# Reading a nanobody interface with an SMI1/KNR4 family protein

The target is an SMI1/KNR4 family protein from Pseudomonas. Its site consists mostly of loops in which acidic side chains mix with aromatic and aliphatic ones.

Target sequence: MLTLDDASQNIDIGDFSELERLAGGTLPNAFKVLYLRHNGGFPPSGDFDGDEYVFSINGFNPVKYGRPSIEQLLMRLGEEYSLLKGLVPFAYDDGGNTFMLSVRDADCGVVYLWIQGESRLEKVISSFEEFLSAVESGAEE

Starting nanobody: QLQLVESGGGLVQAGGSMRLSCAASRNFRSYEMGWHRQAPGKQRELVAKIRVGITDYADSVKGRFTISRDNTKNTVYLQMNSLKVEDTAVYYCAAEYRRKGETYWGQGTQVTVSS

Modelled complex:
């Protein structure tokens, strides 16, 4: 079970409603379970294997609270980049790139990395559950 | 075992350019790929490294060298511009699986920069 250090203020199940409204879709249950336990924060290890490549992860952005919150990031990125609509920013790597969770009907639950310097998305892994498992496995050493 | 073979080295005048290639025996998707160099009498040093969306460079080469990769050819490149005599070294390709501390090395390719 993945744990995060230095989480932001705790949230409850009702706090996901605004994020889901802004994103235009339903968050996976595994996302809500994680964020109710730890509202953002830092994983114990930074490296993990996606479906095809190795990635780094630095931290998870918080819902509702923080600078920035996930909601603030979603609004800012969605206004700037139309291809990111339906993708929820929730975490970042060591290079300042943004992990995005799809809530779109076609690919709900898929995790991507938004590489802003290249203006492109790279698929990371097929579901949020698999994403959490991969990050946790990276921490085991 | 992952095997790495460097090519593209040779003699070049200061101010010139050169591109090194590193061919891998199979895909390297699980590795952080990189270039290191070793000048005579000196310790091997990191030059550049690459993973998805992230590149990193030694201060001495920033703005002059560019690491890139072509996953369809299982090849990593080092484009070296504005070469200086102090860039003279044997350049090694490396593949690192950081979670397990495993590193595979190529044989090296000589780069000589003449004034």
């Amino acid at each position: 079970m993945l744990t995060l250090d230095d989480a932001s203020q705790n949230i409850d199940i009702g706090d996901f409603s605004e994020l889901e409204r802004l994103a235009g879709g339903t968050l996976p249950n595994a996302f809500k379970v994680l964020y109710l336990r730890h509202n953002g924060g830092f994983p114990p290890s930074g490296d993990f294997d996606g479906d095809e490549y190795v990635f780094s992860i630095n931290g998870f952005n918080p819902v509702k609270y923080g600078r920035p919150s996930i909601e603030q990031l979603l609004m800012r990125l969605g206004e700037e980049y139309s291809l990111l609509k339906g993708l929820v920013p929730f975490a970042y790597d060591d290079g300042g790139n943004t992990f995005m969770l799809s809530v779109r009907d076609a690919d709900c639950g898929v995790v991507y990395l938004w590489i802003q310097g290249e203006s492109r998305l790279e698929k990371v892994i097929s579901s949020f559950e698999e994403f959490l498992s991969a990050v946790e496995s990276g921490a085991e050493e | 075992q992952l095997q790495l073979v460097e090519s593209g080295g040779g003699l070049v005048q200061a101010g010139g350019s050169m591109r090194l290639s590193c061919a891998a025996s199979r895909n390297f998707r699980s590795y952080e790929m990189g270039w290191h160099r070793q000048a005579p009498g000196k310790q091997r040093e990191l030059v550049a490294k690459i993973r998805v969306g992230i590149t990193d460079y030694a201060d001495s080469v920033k703005g002059r060298f560019t690491i890139s990769r072509d996953n369809t050819k299982n090849t990593v490149y080092l484009q070296m511009n504005s070469l200086k005599v102090e860039d003279t070294a044997v350049y090694y390709c490396a593949a690192e699986y950081r979670r397990k501390g495993e590193t595979y090395w190529g044989q090296g390719t000589q780069v000589t920069v003449s004034s």

The target loop from Asp47 to Ser56 meets all three of the nanobody's binding loops (CDRs), and CDR2 also reaches a patch around target Asp93. Numbering is sequential along each chain and follows no antibody scheme. All structures and binding effects here are computed, not measured.

Each variant is built on, and compared with, the running best, initially the starting nanobody.

## 1. Arg29Gly

Q: If Arg29Gly is the only difference from the running best, does predicted binding stay the same?

A: No, it increases. In CDR1, Arg29 rests against target Glu52 and Tyr53 and makes a backbone-to-backbone hydrogen bond with target Val54. Glycine gives up the packing but keeps the bond, perhaps because its small size and flexibility let the backbones meet comfortably. The change carries forward.

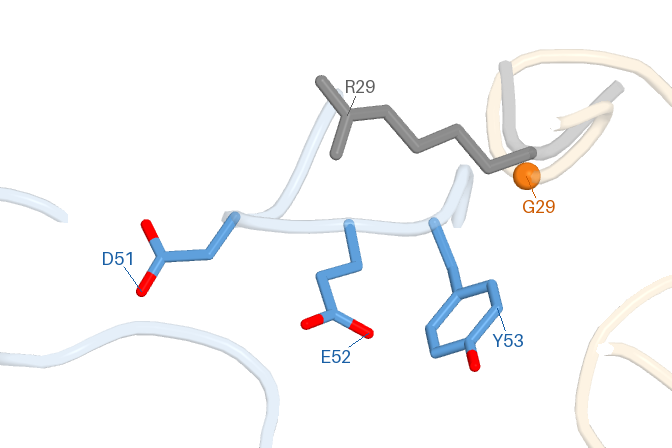
Arg29Gly beside target Asp51, Glu52 and Tyr53, with the old side chain in gray, the new residue in orange and the target in blue. Only one of the repeated predictions is pictured each time, with dashes for its possible hydrogen bonds; the discussion ignores those that don't recur across predictions.

## 2. Asn27His + Ser30Ile

Q: How does Asn27His + Ser30Ile alter the interaction with the target?

A: It is predicted to strengthen it. Asn27 grazes target Glu52, and histidine also reaches Tyr53. Ser30 brushes target Glu52 and Val54, and isoleucine adds light contact with Asp49 and Tyr53. Binder Arg51 also settles against target Val54. Fuller coverage of the loop may explain the gain, though neither change is tested alone. Both are kept.

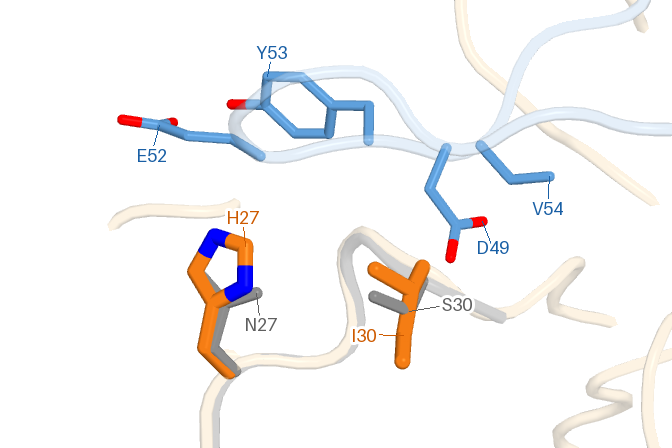
Ser30Ile and Asn27His with target Asp49, Glu52, Tyr53 and Val54.

## 3. His27Asp + Ile54Leu

Q: True or false: relative to the running best, His27Asp + Ile54Leu favors binding.

A: False; it is predicted to disfavor binding. Asp27 loses touch with target Tyr53 and puts a negative charge near Glu52. In CDR2, Ile54 sits against target Asp93, Asp94 and Gly95, whereas leucine only skims these and their neighbors. Repulsion, looser packing or both could be responsible, and neither change is kept.

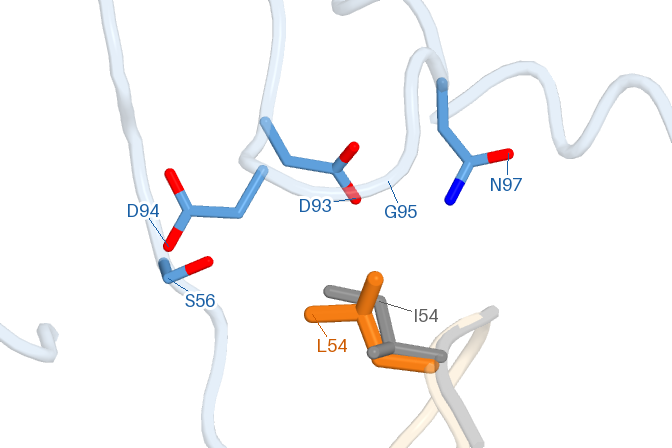
Ile54Leu with target Ser56, Asp93, Asp94, Gly95 and Asn97.

## 4. Gly53Ala + Arg99Asn

Q: What is the predicted effect of Gly53Ala + Arg99Asn on binding?

A: Strongly negative. In the running best, Gly53 hydrogen-bonds through its backbone to target Asn97, and Arg99 in CDR3 forms salt bridges with target Asp49 and Glu141. The variant cannot be placed reliably, so its contacts are unknown. Asparagine lacks the charge for those bridges, and alanine may crowd CDR2. Both are dropped.

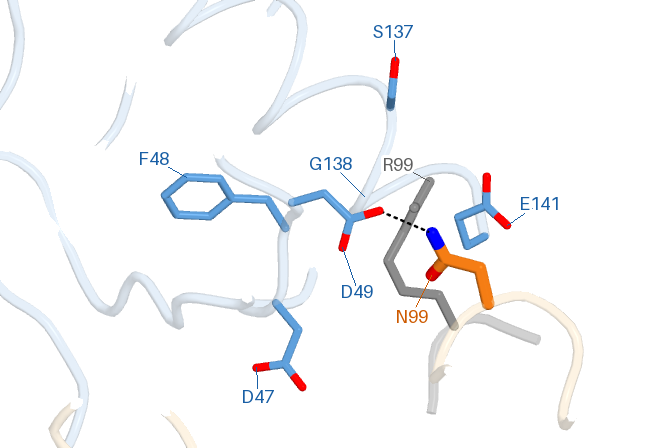
Arg99Asn with target residues including Asp47, Asp49 and Glu141.

## 5. Tyr97Lys + Arg98Ile

Q: With Tyr97Lys + Arg98Ile as the only differences, does modelled binding hold steady?

A: No, it decreases. Tyr97 in CDR3 hydrogen-bonds to target Asp49, while lysine finds no lasting partner. Ile98 trades arginine's faint contact with target Asp47 for packing against Val54, which apparently does not make up for the losses. The running best stands.

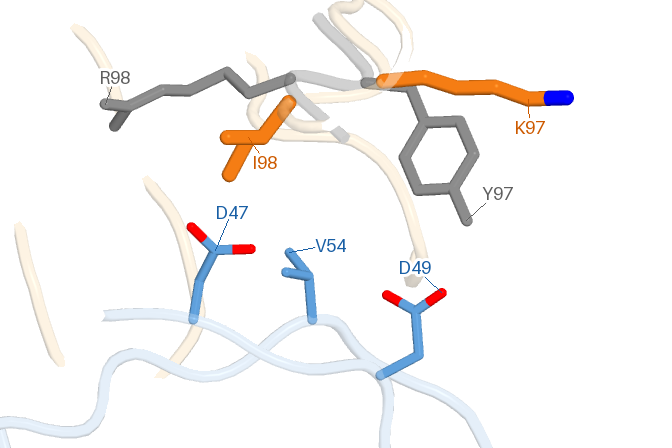
Arg98Ile and Tyr97Lys with target Asp47, Asp49 and Val54.

## 6. Gly29Arg + Tyr97Gln

Q: How does Gly29Arg + Tyr97Gln affect the interaction?

A: It is predicted to weaken it greatly. Arg29 again lies against target Glu52 and Tyr53, now with a salt bridge to Glu52, but the backbone bond to Val54 disappears. Gln97 only grazes target Asp49. The new charge pair seems a poor trade for the lost hydrogen bonds, and the variant is set aside.

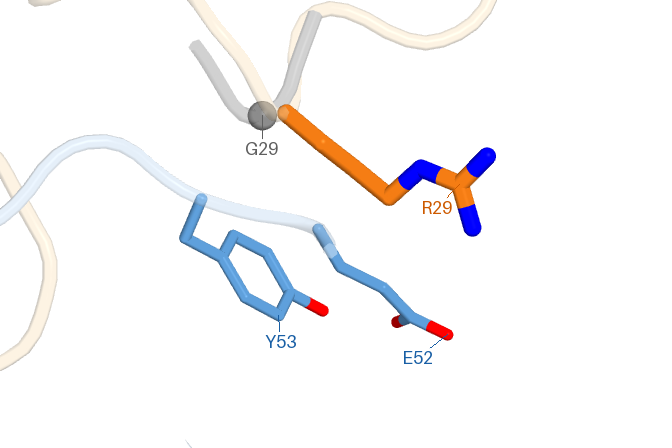
Gly29Arg with target Glu52 and Tyr53.

## 7. Arg51Asn + Tyr97Lys

Q: True or false: Arg51Asn + Tyr97Lys improves on the running best.

A: False; predicted binding is far weaker. The changes remove Arg51, which forms a salt bridge with target Asp47 and leans on Val54, along with the tyrosine that bonds to target Asp49. No trustworthy bound structure emerges, so blaming these losses is an inference. Neither change stays.

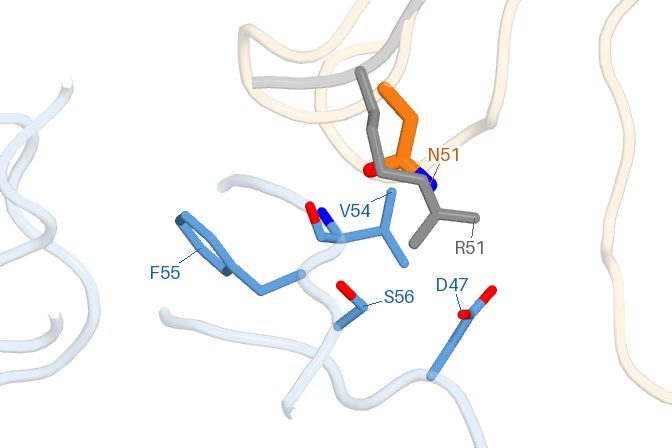
Arg51Asn, laid onto the earlier design's pose, with target Asp47, Val54, Phe55 and Ser56.

## 8. Ile54Ser + Arg99Lys

Q: In brief, what is the computed effect of Ile54Ser + Arg99Lys on binding?

A: Sharply negative. Small, polar serine loses isoleucine's hold on target Asp93, Asp94 and Gly95. Lys99 keeps the salt bridge to target Asp49, but loses the one to Glu141 and the packing against Asp47. Both CDR2 and CDR3 give up contacts, so either could be responsible. The pair is discarded.

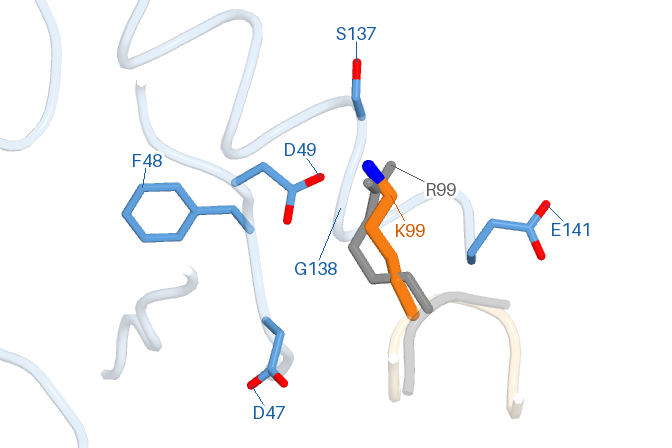
Arg99Lys with target residues including Asp47, Phe48, Asp49 and Glu141.

## 9. Gly29Arg + Arg99Lys

Q: If only Gly29Arg + Arg99Lys separates a variant from the running best, is predicted binding the same?

A: No, it falls steeply. Arg29 keeps the backbone bond to target Val54 here, but Lys99 rests against target Gly138 and Glu141 with no salt bridges. Binder Ile54 also loses its packing against target Asp93 and Asp94. Lysine's compact charged tip may span the acids less well than arginine's broad one, though Arg29 probably contributes too. Neither is kept.

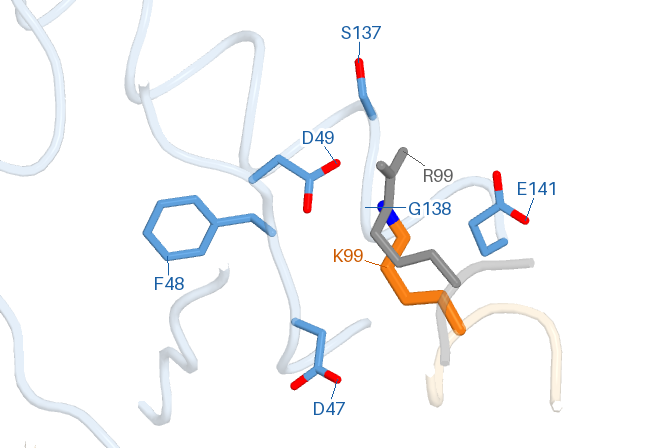
Arg99Lys with target residues including Asp49, Ser137, Gly138 and Glu141.

## 10. Tyr97His

Q: How does Tyr97His alter the interaction?

A: It likely leaves predicted binding about the same. Histidine preserves the hydrogen bond to target Asp49, suggesting that either polar ring can fill this role. The running best retains Tyr97.

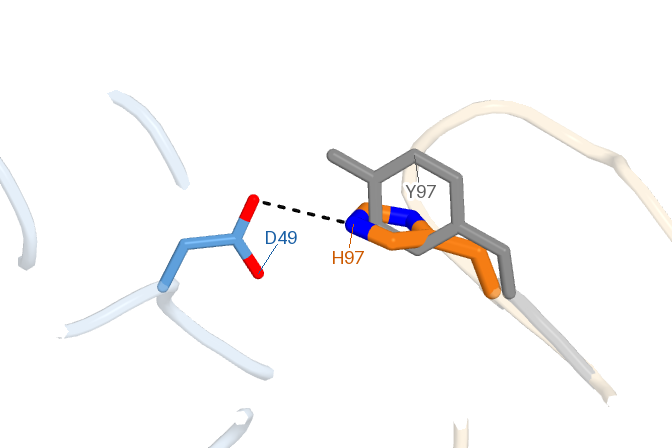
Tyr97His with target Asp49.

## 11. Ile30Phe + Asp56Asn

Q: True or false: relative to the running best, Ile30Phe + Asp56Asn favors binding.

A: True, as modelled. Where isoleucine only brushes the loop, phenylalanine's broad ring packs against target Asp49, Asp51, Glu52 and Tyr53. Binder Arg99 also gains packing with target Phe48. Binder position 56 has no stable contact before or after, although removing a negative charge could help against an acidic target. Both changes carry forward.

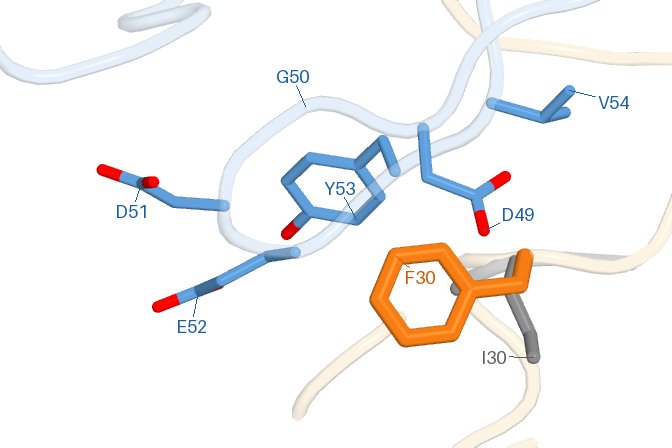
Ile30Phe with the target loop from Asp49 to Val54.

## 12. Phe30Val

Q: What is the predicted effect of Phe30Val on binding?

A: Negative. Valine makes only glancing contact with the loop, and binder Arg99 exchanges target Phe48 for Gly138. With Asn56 still present, this comparison shows that Phe30 matters in its own right, probably through its larger surface. Phenylalanine stays.

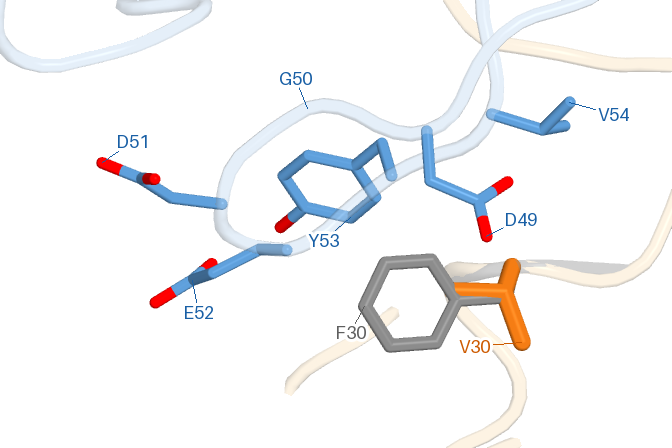
Phe30Val with target residues Asp49 through Val54.

## 13. Gly29Arg + Tyr97Lys

Q: If Gly29Arg + Tyr97Lys is all that differs, does expected binding remain the same?

A: No, it drops greatly. Arg29 keeps the bond to target Val54 and adds packing against Glu52 and Tyr53, while Lys97 replaces tyrosine's hydrogen bond and packing at target Asp49 with a salt bridge. These contacts hardly explain the drop. Losses elsewhere, between binder Ile54 and target Asp94 and between binder Arg99 and target Phe48, hint at a shifted fit. The running best is unchanged.

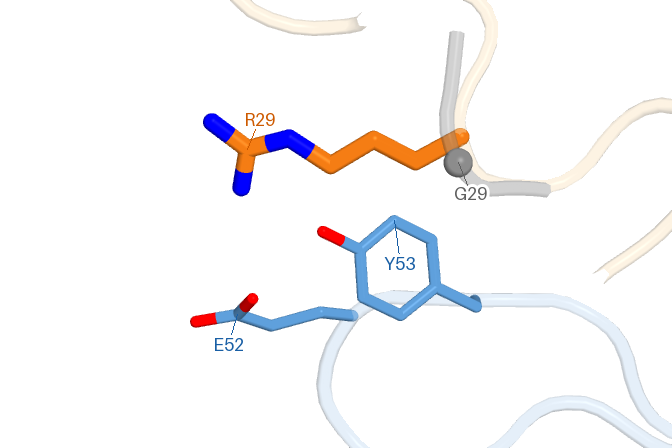
Gly29Arg beside target Glu52 and Tyr53.

## 14. Phe30Tyr + Gly53Ala

Q: What does Phe30Tyr + Gly53Ala do to the interaction?

A: It is predicted to make it much weaker. Tyr30 keeps most of the ring's packing and adds hydrogen bonds to the backbone of target Gly50 and Asp51. Ala53 meets target Ile115 but loses the backbone bond to Asn97. Alanine is a plausible culprit, since variant 4 shares it, but it is never tested alone. Both changes are dropped.

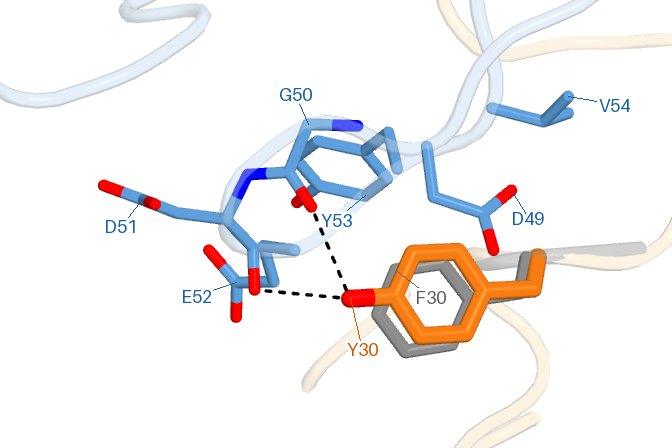
Phe30Tyr with target Asp49, Gly50, Asp51, Glu52, Tyr53 and Val54.

## 15. Gly29Ser

Q: True or false: Gly29Ser favors binding over the running best.

A: False; it is predicted to disfavor binding strongly. The variant has no dependable bound structure to inspect. Since small serine and large arginine both trail glycine, the pairing with target Val54 may benefit from a backbone shape or close approach that comes most easily to glycine. Gly29 stays.

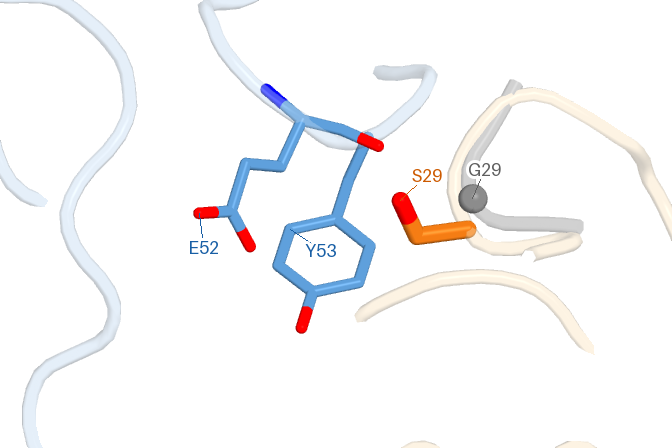
Gly29Ser, laid onto the earlier design's pose, with target Glu52 and Tyr53.

## What this target wants

The overall best is variant 11, carrying Asn27His + Arg29Gly + Ser30Phe + Asp56Asn. Its interface is confidently modelled, and it is predicted to bind far better than the start.

Final nanobody: QLQLVESGGGLVQAGGSMRLSCAASRHFGFYEMGWHRQAPGKQRELVAKIRVGITNYADSVKGRFTISRDNTKNTVYLQMNSLKVEDTAVYYCAAEYRRKGETYWGQGTQVTVSS

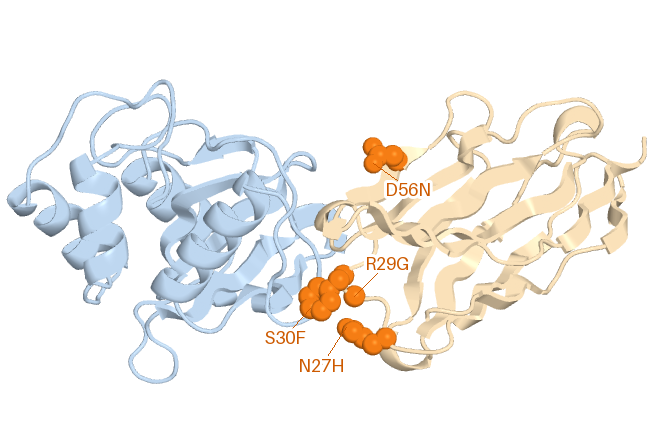
The final complex, with the target in pale blue, the binder in pale orange and side chains that differ from the start as orange spheres.

In CDR1, the predictions favor glycine at 29, paired with the backbone of target Val54, and a broad ring, phenylalanine, at 30. His27 adds a hydrogen bond to the backbone of target Glu52.

In CDR2, they favor keeping Arg51 opposite target Asp47, Gly53 beside target Asn97, and branched, hydrophobic Ile54 against target Asp93 to Gly95, although this evidence comes from paired changes. Binder Val52 and framework Asn71 both contact target Tyr53 but are never varied.

In CDR3, they favor a hydrogen-bonding ring at 97, tyrosine or histidine, and arginine at 99 to bridge target Asp49 and Glu141.

The clearest things to avoid are replacing Gly29 and shrinking Phe30, with alanine at 53 and an acid at 27 also suspect. Positive charge alone does not appear to satisfy this acidic site: every variant with lysine at 97 or 99 is predicted to bind worse, albeit always alongside another change.